# Side-chain swaps in a minibinder against a TIGR01741 family protein

The target is a TIGR01741 family protein.

Target sequence: MNTENLESIYQKVAMQLNSIIPEPWEKVMVYSEVDEYSDSTVFFYYPKNKQEPIYSLDIEDMEGIDEDETDRQLNLLDSIFRELWEEFKRNKQEPWTNLTFELYSTGKFDVEFDYTLLEEENNYNHYERLIIWKYKKLGVSPDKKRESDVKLIREYINTQK

Starting binder: SVEERLRAAFDYAREEAEALAAALARQGLIKTATVTSRDLGGGSFVVTESSEPTEETARKFQQ

Predicted structure:
């Protein structure tokens, strides 16, 4: 493994997150899925002195935010996780299929590399996986008006018994 | 078999996470790291790296 590339990648993630988030923050929770053909990266950040996390895709709708620049910055973040995935792939191993990157404003971080196979035929789709991840990692339940999402979480909880 | 490939990936992933933690420490980015792994069953597993920053890294974040 080329550890110099990995060191650069982790620094890039931290710098990129700090560049995207438009206010003081305490914690960021990143969810990234990558495979040979596709990638998707989103995050939630916890503003300083606020309890509710803010979804990365909602940042562009905040007052004073340049929507096109924010989208460009989010795409750059996604490319960093693609680069990380490629580094794992380069070592001729099955790379992780998804990860959770937790970053604190102190510079402390936790990374969970998840190797669960994400087969759509017998498993959740991408949207469903995000809803489950929010529940598991953030403790955020779906909007009660989203009945299919509420049902999804109930079914998920039942599979965990 | 798929099971054999997944188990090899599991062992390798842990070793790679430990090597990464050591590299970050040599570069002064983190003081310590803890690498853990969990077999979730059904061919699924996770490897977790928890890292504590150096004082220099922490200053950069606080600016």
């Amino acid at each position: 493994m080329n550890t110099e590339n990995l060191e650069s990648i982790y620094q890039k993630v931290a710098m990129q997150l700090n560049s995207i988030i438009p206010e003081p923050w305490e914690k960021v929770m990143v969810y990234s899925e990558v495979d040979e053909y596709s990638d998707s990266t989103v995050f939630f950040y916890y503003p300083k002195n606020k309890q509710e996390p803010i979804y990365s895709l909602d940042i562009e709708d905040m007052e004073g935010i340049d929507e096109d620049e924010t989208d460009r910055q989010l795409n750059l973040l996604d490319s960093i996780f693609r680069e990380l995935w490629e580094e794992f792939k380069r070592n001729k191993q099955e790379p992780w299929t998804n990860l959770t990157f937790e970053l604190y404003s102190t510079g402390k971080f936790d990374v969970e590399f998840d190797y669960t196979l994400l087969e759509e035929e017998n498993n959740y789709n991408h949207y469903e996986r995000l809803i489950i991840w929010k529940y598991k990692k953030l403790g955020v339940s779906p909007d009660k008006k989203r009945e299919s999402d509420v049902k999804l979480i109930r079914e998920y909880i039942n599979t965990q018994k | 078999s798929v099971e054999e490939r997944l188990r090899a990936a599991f062992d390798y992933a842990r070793e790679e996470a430990e090597a990464l933690a050591a590299a970050l420490a040599r570069q002064g980015l983190i003081k310590t790291a803890t690498v853990t792994s969990r077999d979730l069953g059904g061919g699924s597993f996770v490897v977790t790296e928890s890292s504590e920053p150096t004082e220099e890294t922490a200053r950069k974040f606080q600016q």

Nothing here is measured: every structure and every effect on binding is a computed prediction.

1. Under the swaps of binder alanine 9 to histidine and phenylalanine 45 to tryptophan, predicted affinity goes down sharply. In the starting design, our first baseline, Ala9 in helix 1 touches target Glu94, while Phe45 in strand 2 pairs backbones with target Tyr115 and rests against it. The variant cannot be placed reliably. Either larger side chain may crowd its site, and neither is kept.

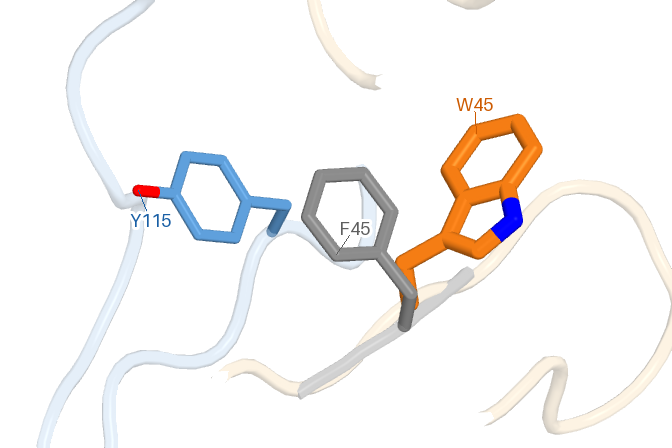
Phenylalanine 45 to tryptophan beside target Tyr115, with the old side chain gray, the new one orange and the target blue. In every panel, a dashed line is a polar contact in that particular model; the text counts only contacts that most of the models share.

2. Swapping leucine 29 to histidine weakens predicted affinity. Leu29, in a binder loop, lies against target Gln11. A polar ring may replace that aliphatic contact poorly, though there is no dependable model of the complex to confirm it.

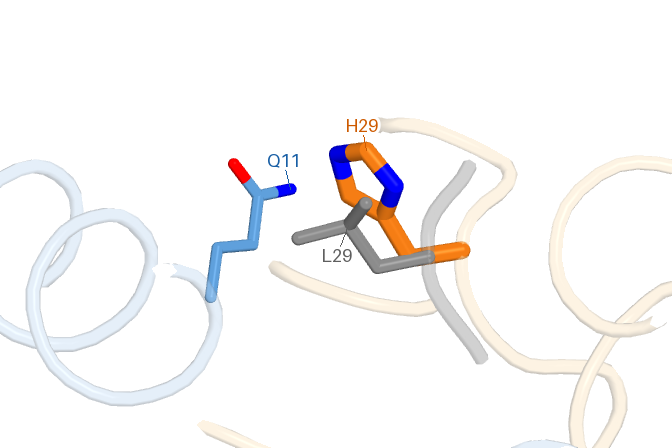
Leucine 29 to histidine beside target Gln11.

3. After glutamate 52 to aspartate, alanine 58 to valine and phenylalanine 61 to tyrosine, predicted affinity is lower. In the baseline, Glu52 of strand 2 meets target Lys108. In helix 2, Ala58 grazes target Thr106, and Phe61 nestles among target Ala14, Trp25, Leu103, Thr106 and Gly107. The variant's placement is uncertain, and no one swap can be blamed.

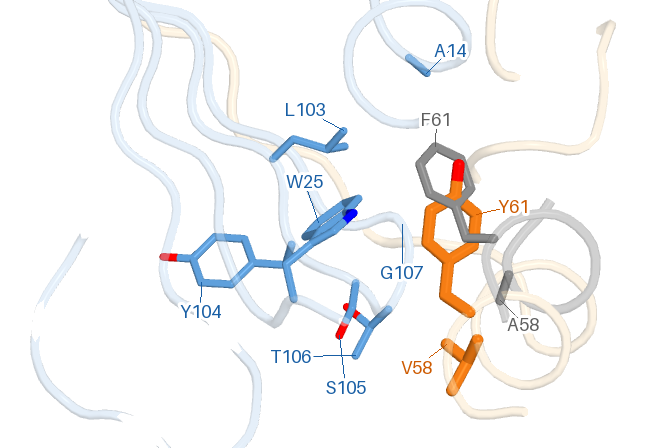
Phenylalanine 61 to tyrosine and alanine 58 to valine near target Trp25, Leu103 and Thr106.

4. Under isoleucine 30 to valine, expected affinity goes down. This binder loop residue only brushes target Phe109, and the variant yields no trustworthy complex. So slight a contact does not explain the cost of removing one carbon.

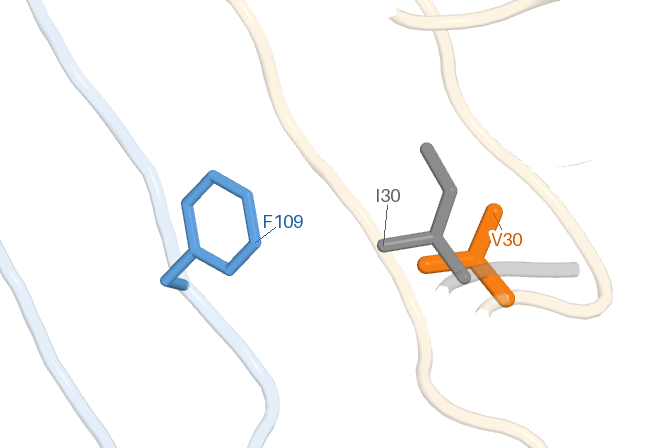
Isoleucine 30 to valine beside target Phe109.

5. Swapping glutamine 27 to lysine, proline 53 to threonine and glutamine 63 to asparagine leaves predicted affinity about as it is. In helix 1, Lys27 gives up the contact with target Glu7. In strand 2, Thr53, which has the backbone NH that proline lacks, gains hydrogen bonds to target Gly107. Binder residue 63 has no lasting contact either way. Gains and losses may cancel, and the baseline stands.

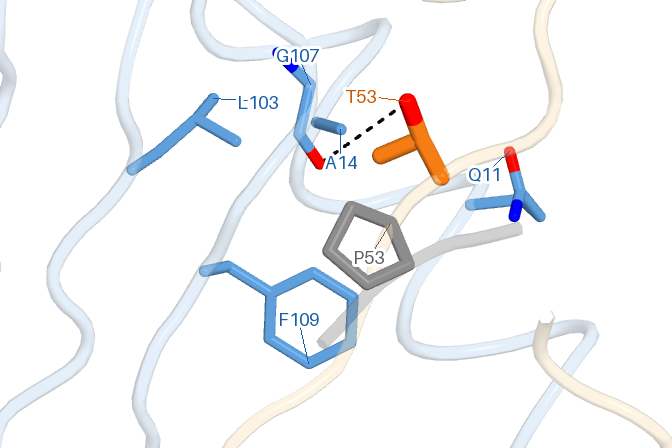
Proline 53 to threonine near target Gly107 and Phe109, with the old binder overlaid on the new pose.

6. After glutamate 49 to isoleucine, predicted affinity is much higher. This strand 2 position keeps its backbone hydrogen bond to target Val111 and now also packs against target Val111 and Phe113. The likely reason is that a nonpolar, branched side chain suits both the strand and this hydrophobic patch better than a carboxylate does. Although binder Arg5 loses its salt bridge to target Glu94, the variant becomes the baseline.

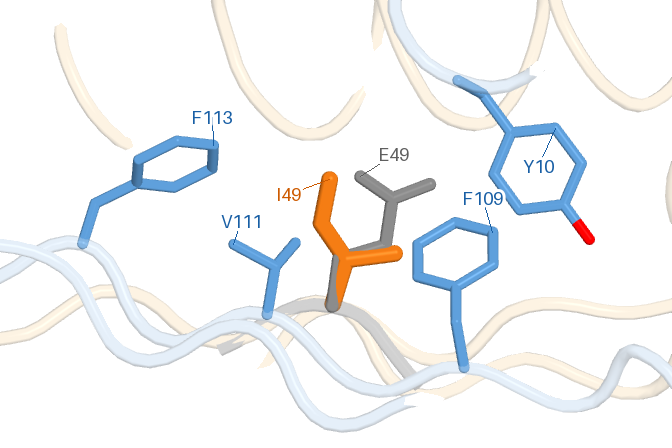
Glutamate 49 to isoleucine beside target Val111 and Phe113.

7. Under alanine 13 to methionine, leucine 24 to valine and valine 46 to alanine, modelled affinity goes down. In helix 1, Met13 adds a contact with target Gln93, while Val24 trades target Glu7 and Phe109 for Tyr10. In strand 2, Ala46 keeps target Glu112 but no longer reaches Asp114. The two shortened side chains may give up more than methionine adds.

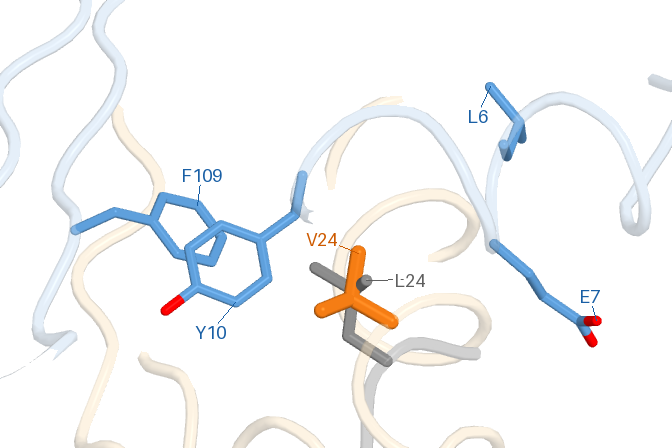
Leucine 24 to valine near target Glu7, Tyr10 and Phe109.

8. Swapping phenylalanine 10 to lysine, alanine 21 to leucine and serine 51 to phenylalanine greatly weakens predicted affinity. In strand 2, Phe51 stays paired with target Phe109 and reaches target Tyr10, but loses two hydrogen bonds made by serine. Binder positions 10 and 21 have no lasting target contact before or after. Their swaps might disturb helix 1, since its Leu24 leaves target Glu7 and Phe109.

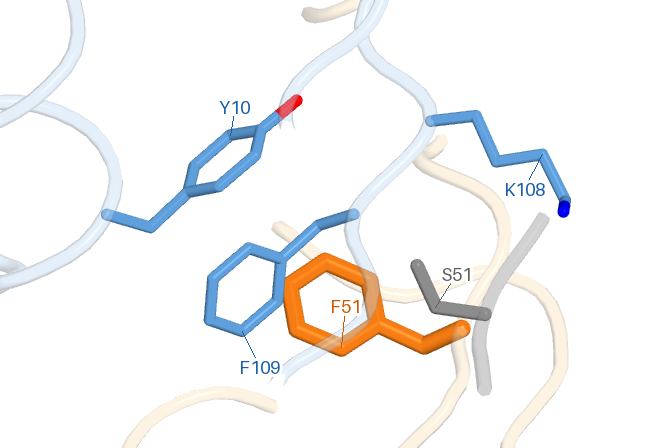
Serine 51 to phenylalanine near target Tyr10, Lys108 and Phe109.

9. After glutamate 16 to tyrosine, arginine 38 to histidine and proline 53 to tryptophan, expected affinity is lower. In helix 1, Tyr16 exchanges a hydrogen bond to target Asn91 for contact with Leu6 and Phe88. Binder Trp53 reaches target Ala14, Leu103 and Phe109, while His38 in strand 1 loses a faint touch on target Glu112. The new rings may cost packing elsewhere: binder Leu24 leaves target Phe109, and binder Ile49 leaves target Phe113.

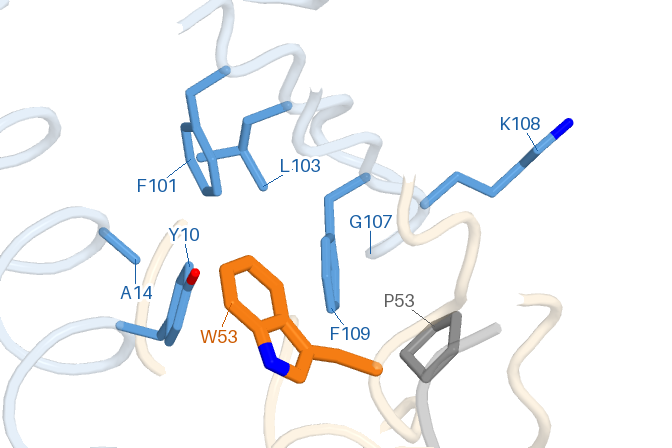
Proline 53 to tryptophan near target Ala14, Leu103, Gly107 and Phe109.

10. Under glutamate 15 to arginine and serine 51 to phenylalanine, predicted affinity goes down steeply. Position 15 in helix 1 holds no steady contact in either form. Binder Phe51 again keeps target Phe109 while shedding two hydrogen bonds. Binder Leu29 slips off target Gln11, and Ile49 off target Val111, but the contacts do not show which swap is responsible.

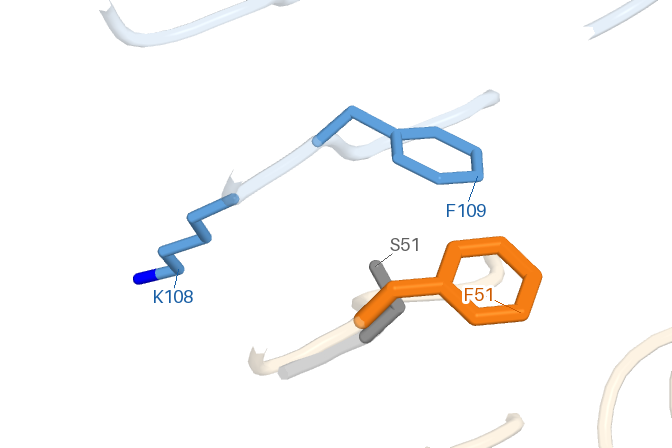
Serine 51 to phenylalanine beside target Lys108 and Phe109.

11. Swapping valine 46 to phenylalanine and serine 50 to leucine weakens computed affinity. Along strand 2, Phe46 meets the same target Glu112 and Asp114 as valine did, and Leu50 settles against target Asp110, which serine only grazed. Bulky nonpolar groups probably gain little on this acidic row, and binder Ile49 loses touch with target Phe113.

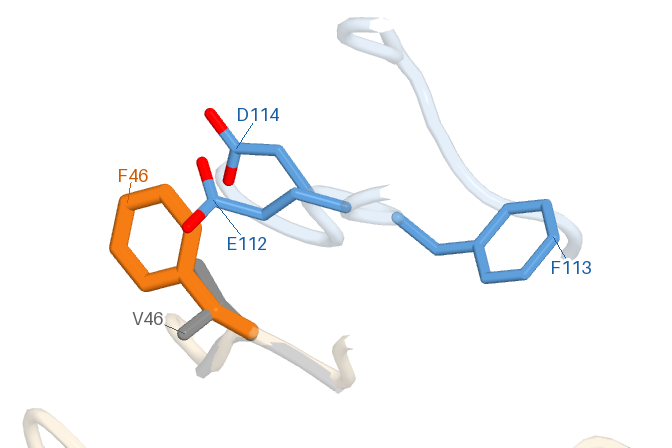
Valine 46 to phenylalanine beside target Glu112, Phe113 and Asp114.

12. After leucine 29 to valine and arginine 38 to methionine, predicted affinity is about the same. Binder Val29 leans on target Tyr10 instead of Gln11, and Met38 drops a marginal contact with target Glu112. The loop seems to tolerate a smaller aliphatic residue, but neither swap is carried forward.

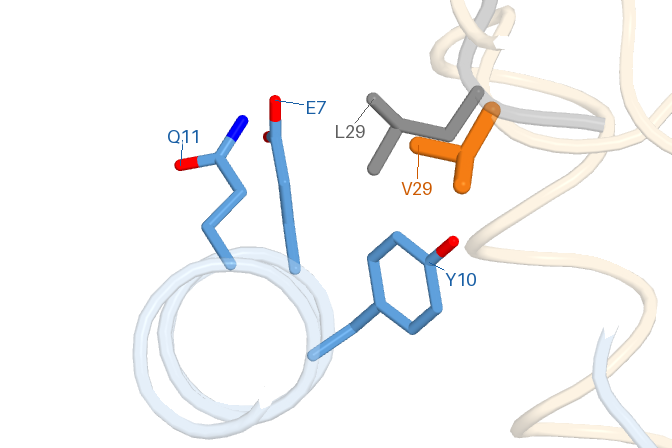
Leucine 29 to valine near target Glu7, Tyr10 and Gln11.

13. Under alanine 58 to valine and phenylalanine 61 to asparagine, modelled affinity goes down. Binder Val58, like alanine, only skims target Thr106. Asn61 hydrogen bonds to the backbone of target Ser105 and Thr106 but abandons target Ala14, Trp25 and Leu103. The polar bonds apparently fail to repay the lost ring packing.

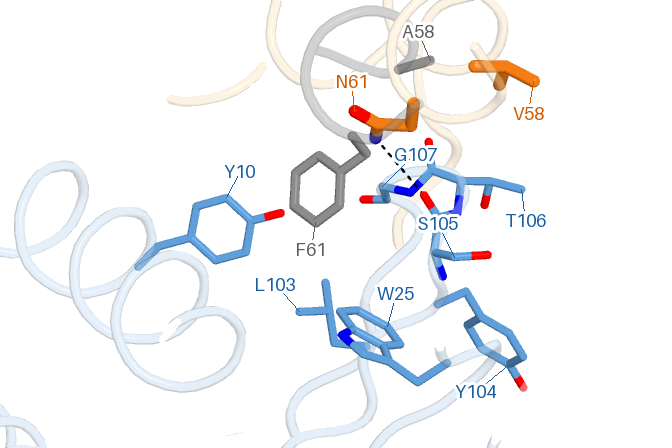
Phenylalanine 61 to asparagine and alanine 58 to valine near target Trp25, Leu103, Ser105 and Thr106.

14. Swapping glutamate 16 to isoleucine and serine 51 to phenylalanine greatly improves predicted affinity. Binder Ile16 leaves target Met1 and Asn91 for the hydrophobic Leu6 and Phe88, and binder Tyr12 also reaches Phe88. Phe51 behaves as in step 10. Since it accompanied two large losses, Ile16 is the likelier source of the gain, though no variant isolates it. Tyrosine reached the same patch in step 9, but with other swaps that cloud the comparison. Both Ile16 and Phe51 enter the baseline.

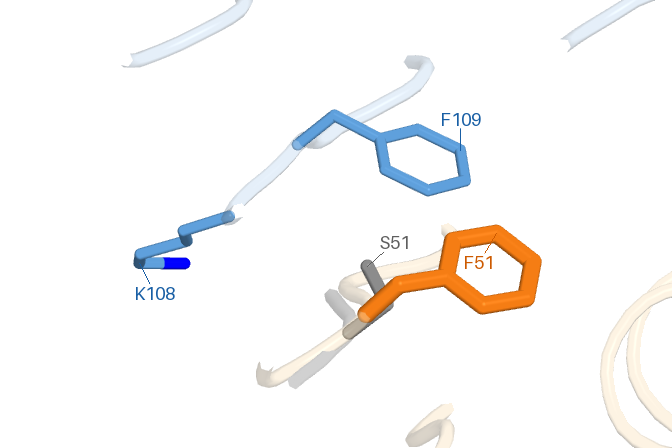
Serine 51 to phenylalanine with target Lys108 and Phe109.

15. After lysine 31 to histidine, glutamate 52 to aspartate and phenylalanine 61 to tyrosine, predicted affinity is higher. In strand 1, His31 hydrogen bonds to the backbone of target Gly107, where lysine had no stable partner. Binder Asp52 preserves the salt bridge to target Lys108, and Tyr61 adds packing and a hydrogen bond with target Tyr10. The last two swaps were part of the loss in step 3, so their value may depend on their neighbours. All three join the baseline.

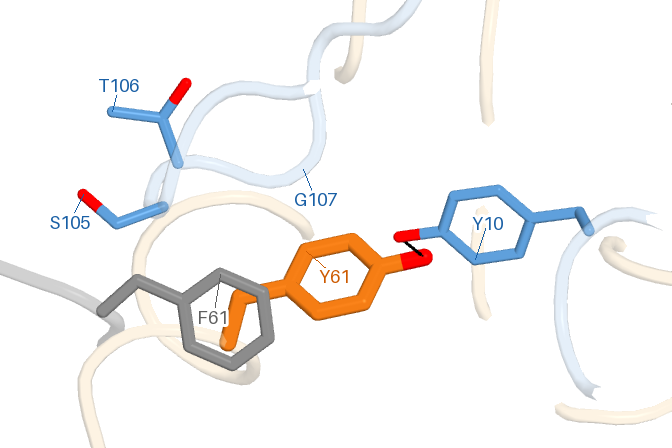
Phenylalanine 61 to tyrosine near target Tyr10, Thr106 and Gly107.

16. Under glutamate 15 to tryptophan, serine 44 to histidine and threonine 48 to valine, expected affinity goes down sharply. In the baseline, Glu15 touches target Met1, Ser44 lies on target Thr116 and hydrogen bonds to Glu121, and Thr48 meets target Glu112. Losing two strand 2 hydroxyls beside acidic residues may matter, but the variant's binding position is too uncertain to tell.

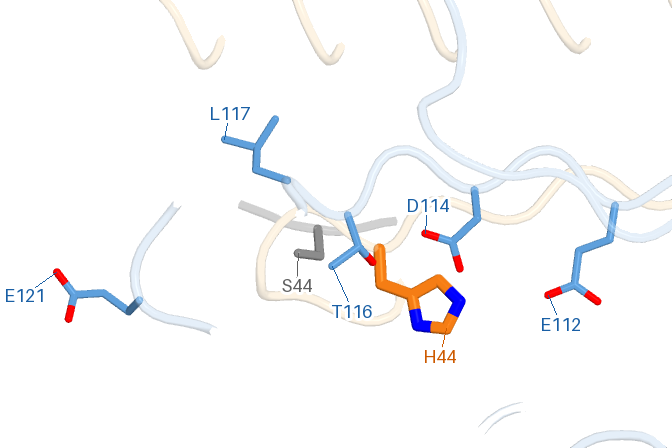
Serine 44 to histidine near target Thr116 and Glu121.

17. Swapping glycine 43 to serine greatly weakens predicted affinity. Either residue only brushes target Tyr115, so the contacts offer no explanation. The binder loop leading into strand 2 may need a backbone shape that glycine adopts more easily.

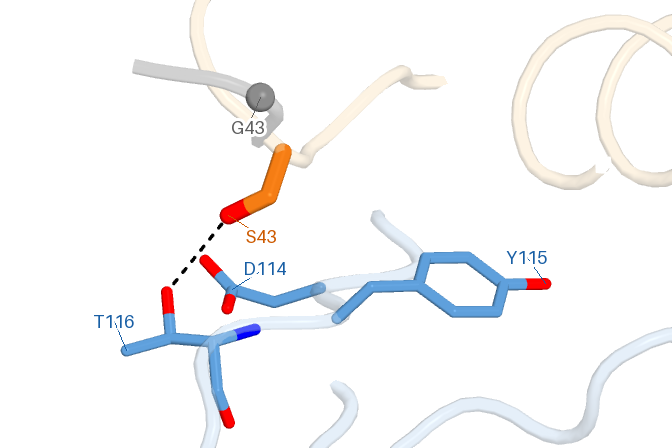
Glycine 43 to serine near target Asp114, Tyr115 and Thr116, with the old binder overlaid on the new pose.

18. After alanine 58 to leucine, computed affinity is much lower. In this baseline, Ala58 of helix 2 sits against target Thr106. The variant has no reliable placement, but leucine plausibly needs more room than the site offers. Valine here also featured in the losses of steps 3 and 13.

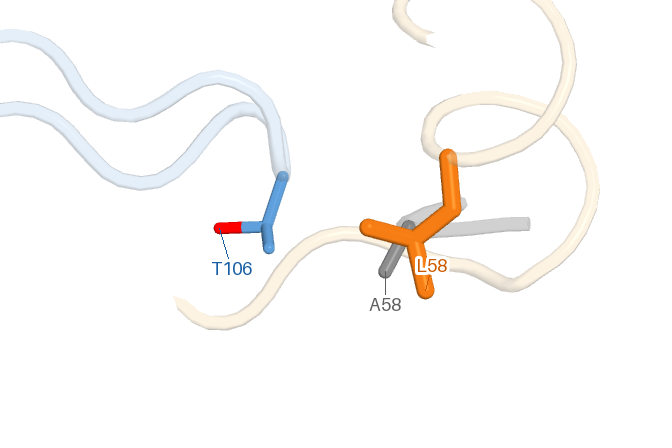
Alanine 58 to leucine beside target Thr106, with the variant overlaid on the baseline pose.

19. Under phenylalanine 45 to aspartate and tyrosine 61 to alanine, predicted affinity goes down steeply. The swaps remove one ring that lay against target Tyr115 and another that engaged target Tyr10, Thr106 and Gly107. No convincing complex emerges, and either loss could be responsible.

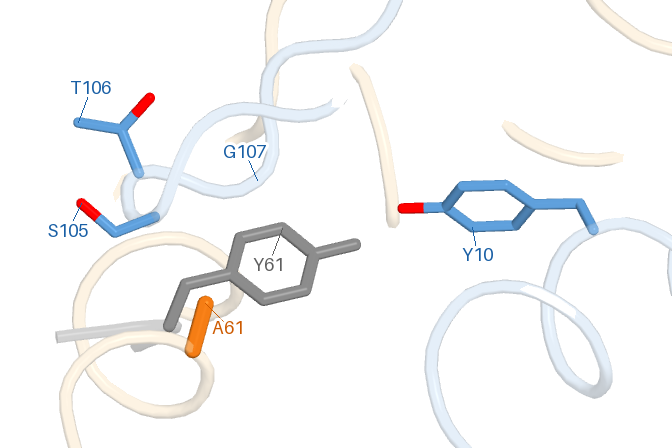
Tyrosine 61 to alanine near target Tyr10, Thr106 and Gly107.

The best design is the baseline set in step 15, which differs from the start by Ile16, His31, Ile49, Phe51, Asp52 and Tyr61. Its interface is modelled with confidence, and its predicted affinity is far higher than that of the starting binder.

Final binder: SVEERLRAAFDYAREIAEALAAALARQGLIHTATVTSRDLGGGSFVVTISFDPTEETARKYQQ

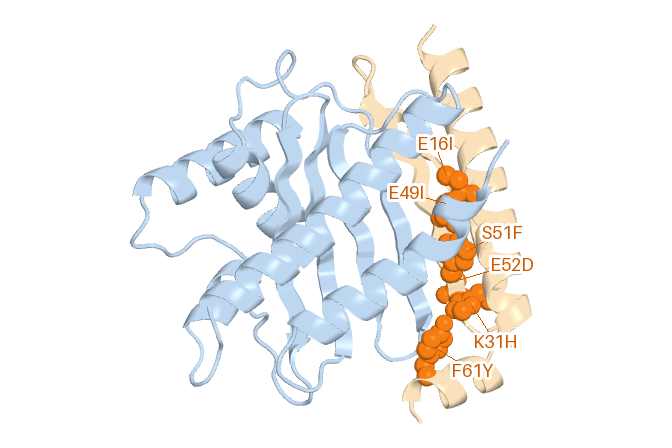
The final complex, with the target pale blue, the binder pale orange and the side chains that differ from the start as orange spheres.

The predictions favor a binder whose strand 2 pairs its backbone, at positions 45, 47, 49 and 51, with target Tyr115, Phe113, Val111 and Phe109. The clearest side-chain preference is for nonpolar isoleucine over glutamate at 49. The best design also has rings at 45 and 51, although the value of Phe51 is unresolved. Between these positions, modest side chains at 44, 46, 48 and 50 face the target's acidic residues, and an acid at 52 meets target Lys108.

Around the strand, the predictions favor aliphatic residues at binder positions 16, 20 and 24, covering target Leu6, Phe88, Tyr10 and Phe109. They also favor an aromatic ring at 61, with binder Tyr61 and His31 supplying hydrogen bonds in the best combination. They argue against replacing binder Gly43, enlarging Ala58, shortening Ile30 or putting histidine at 29. Less directly, since those swaps came in groups, they discourage bulk along the acidic row and removal of the rings at 45 and 61.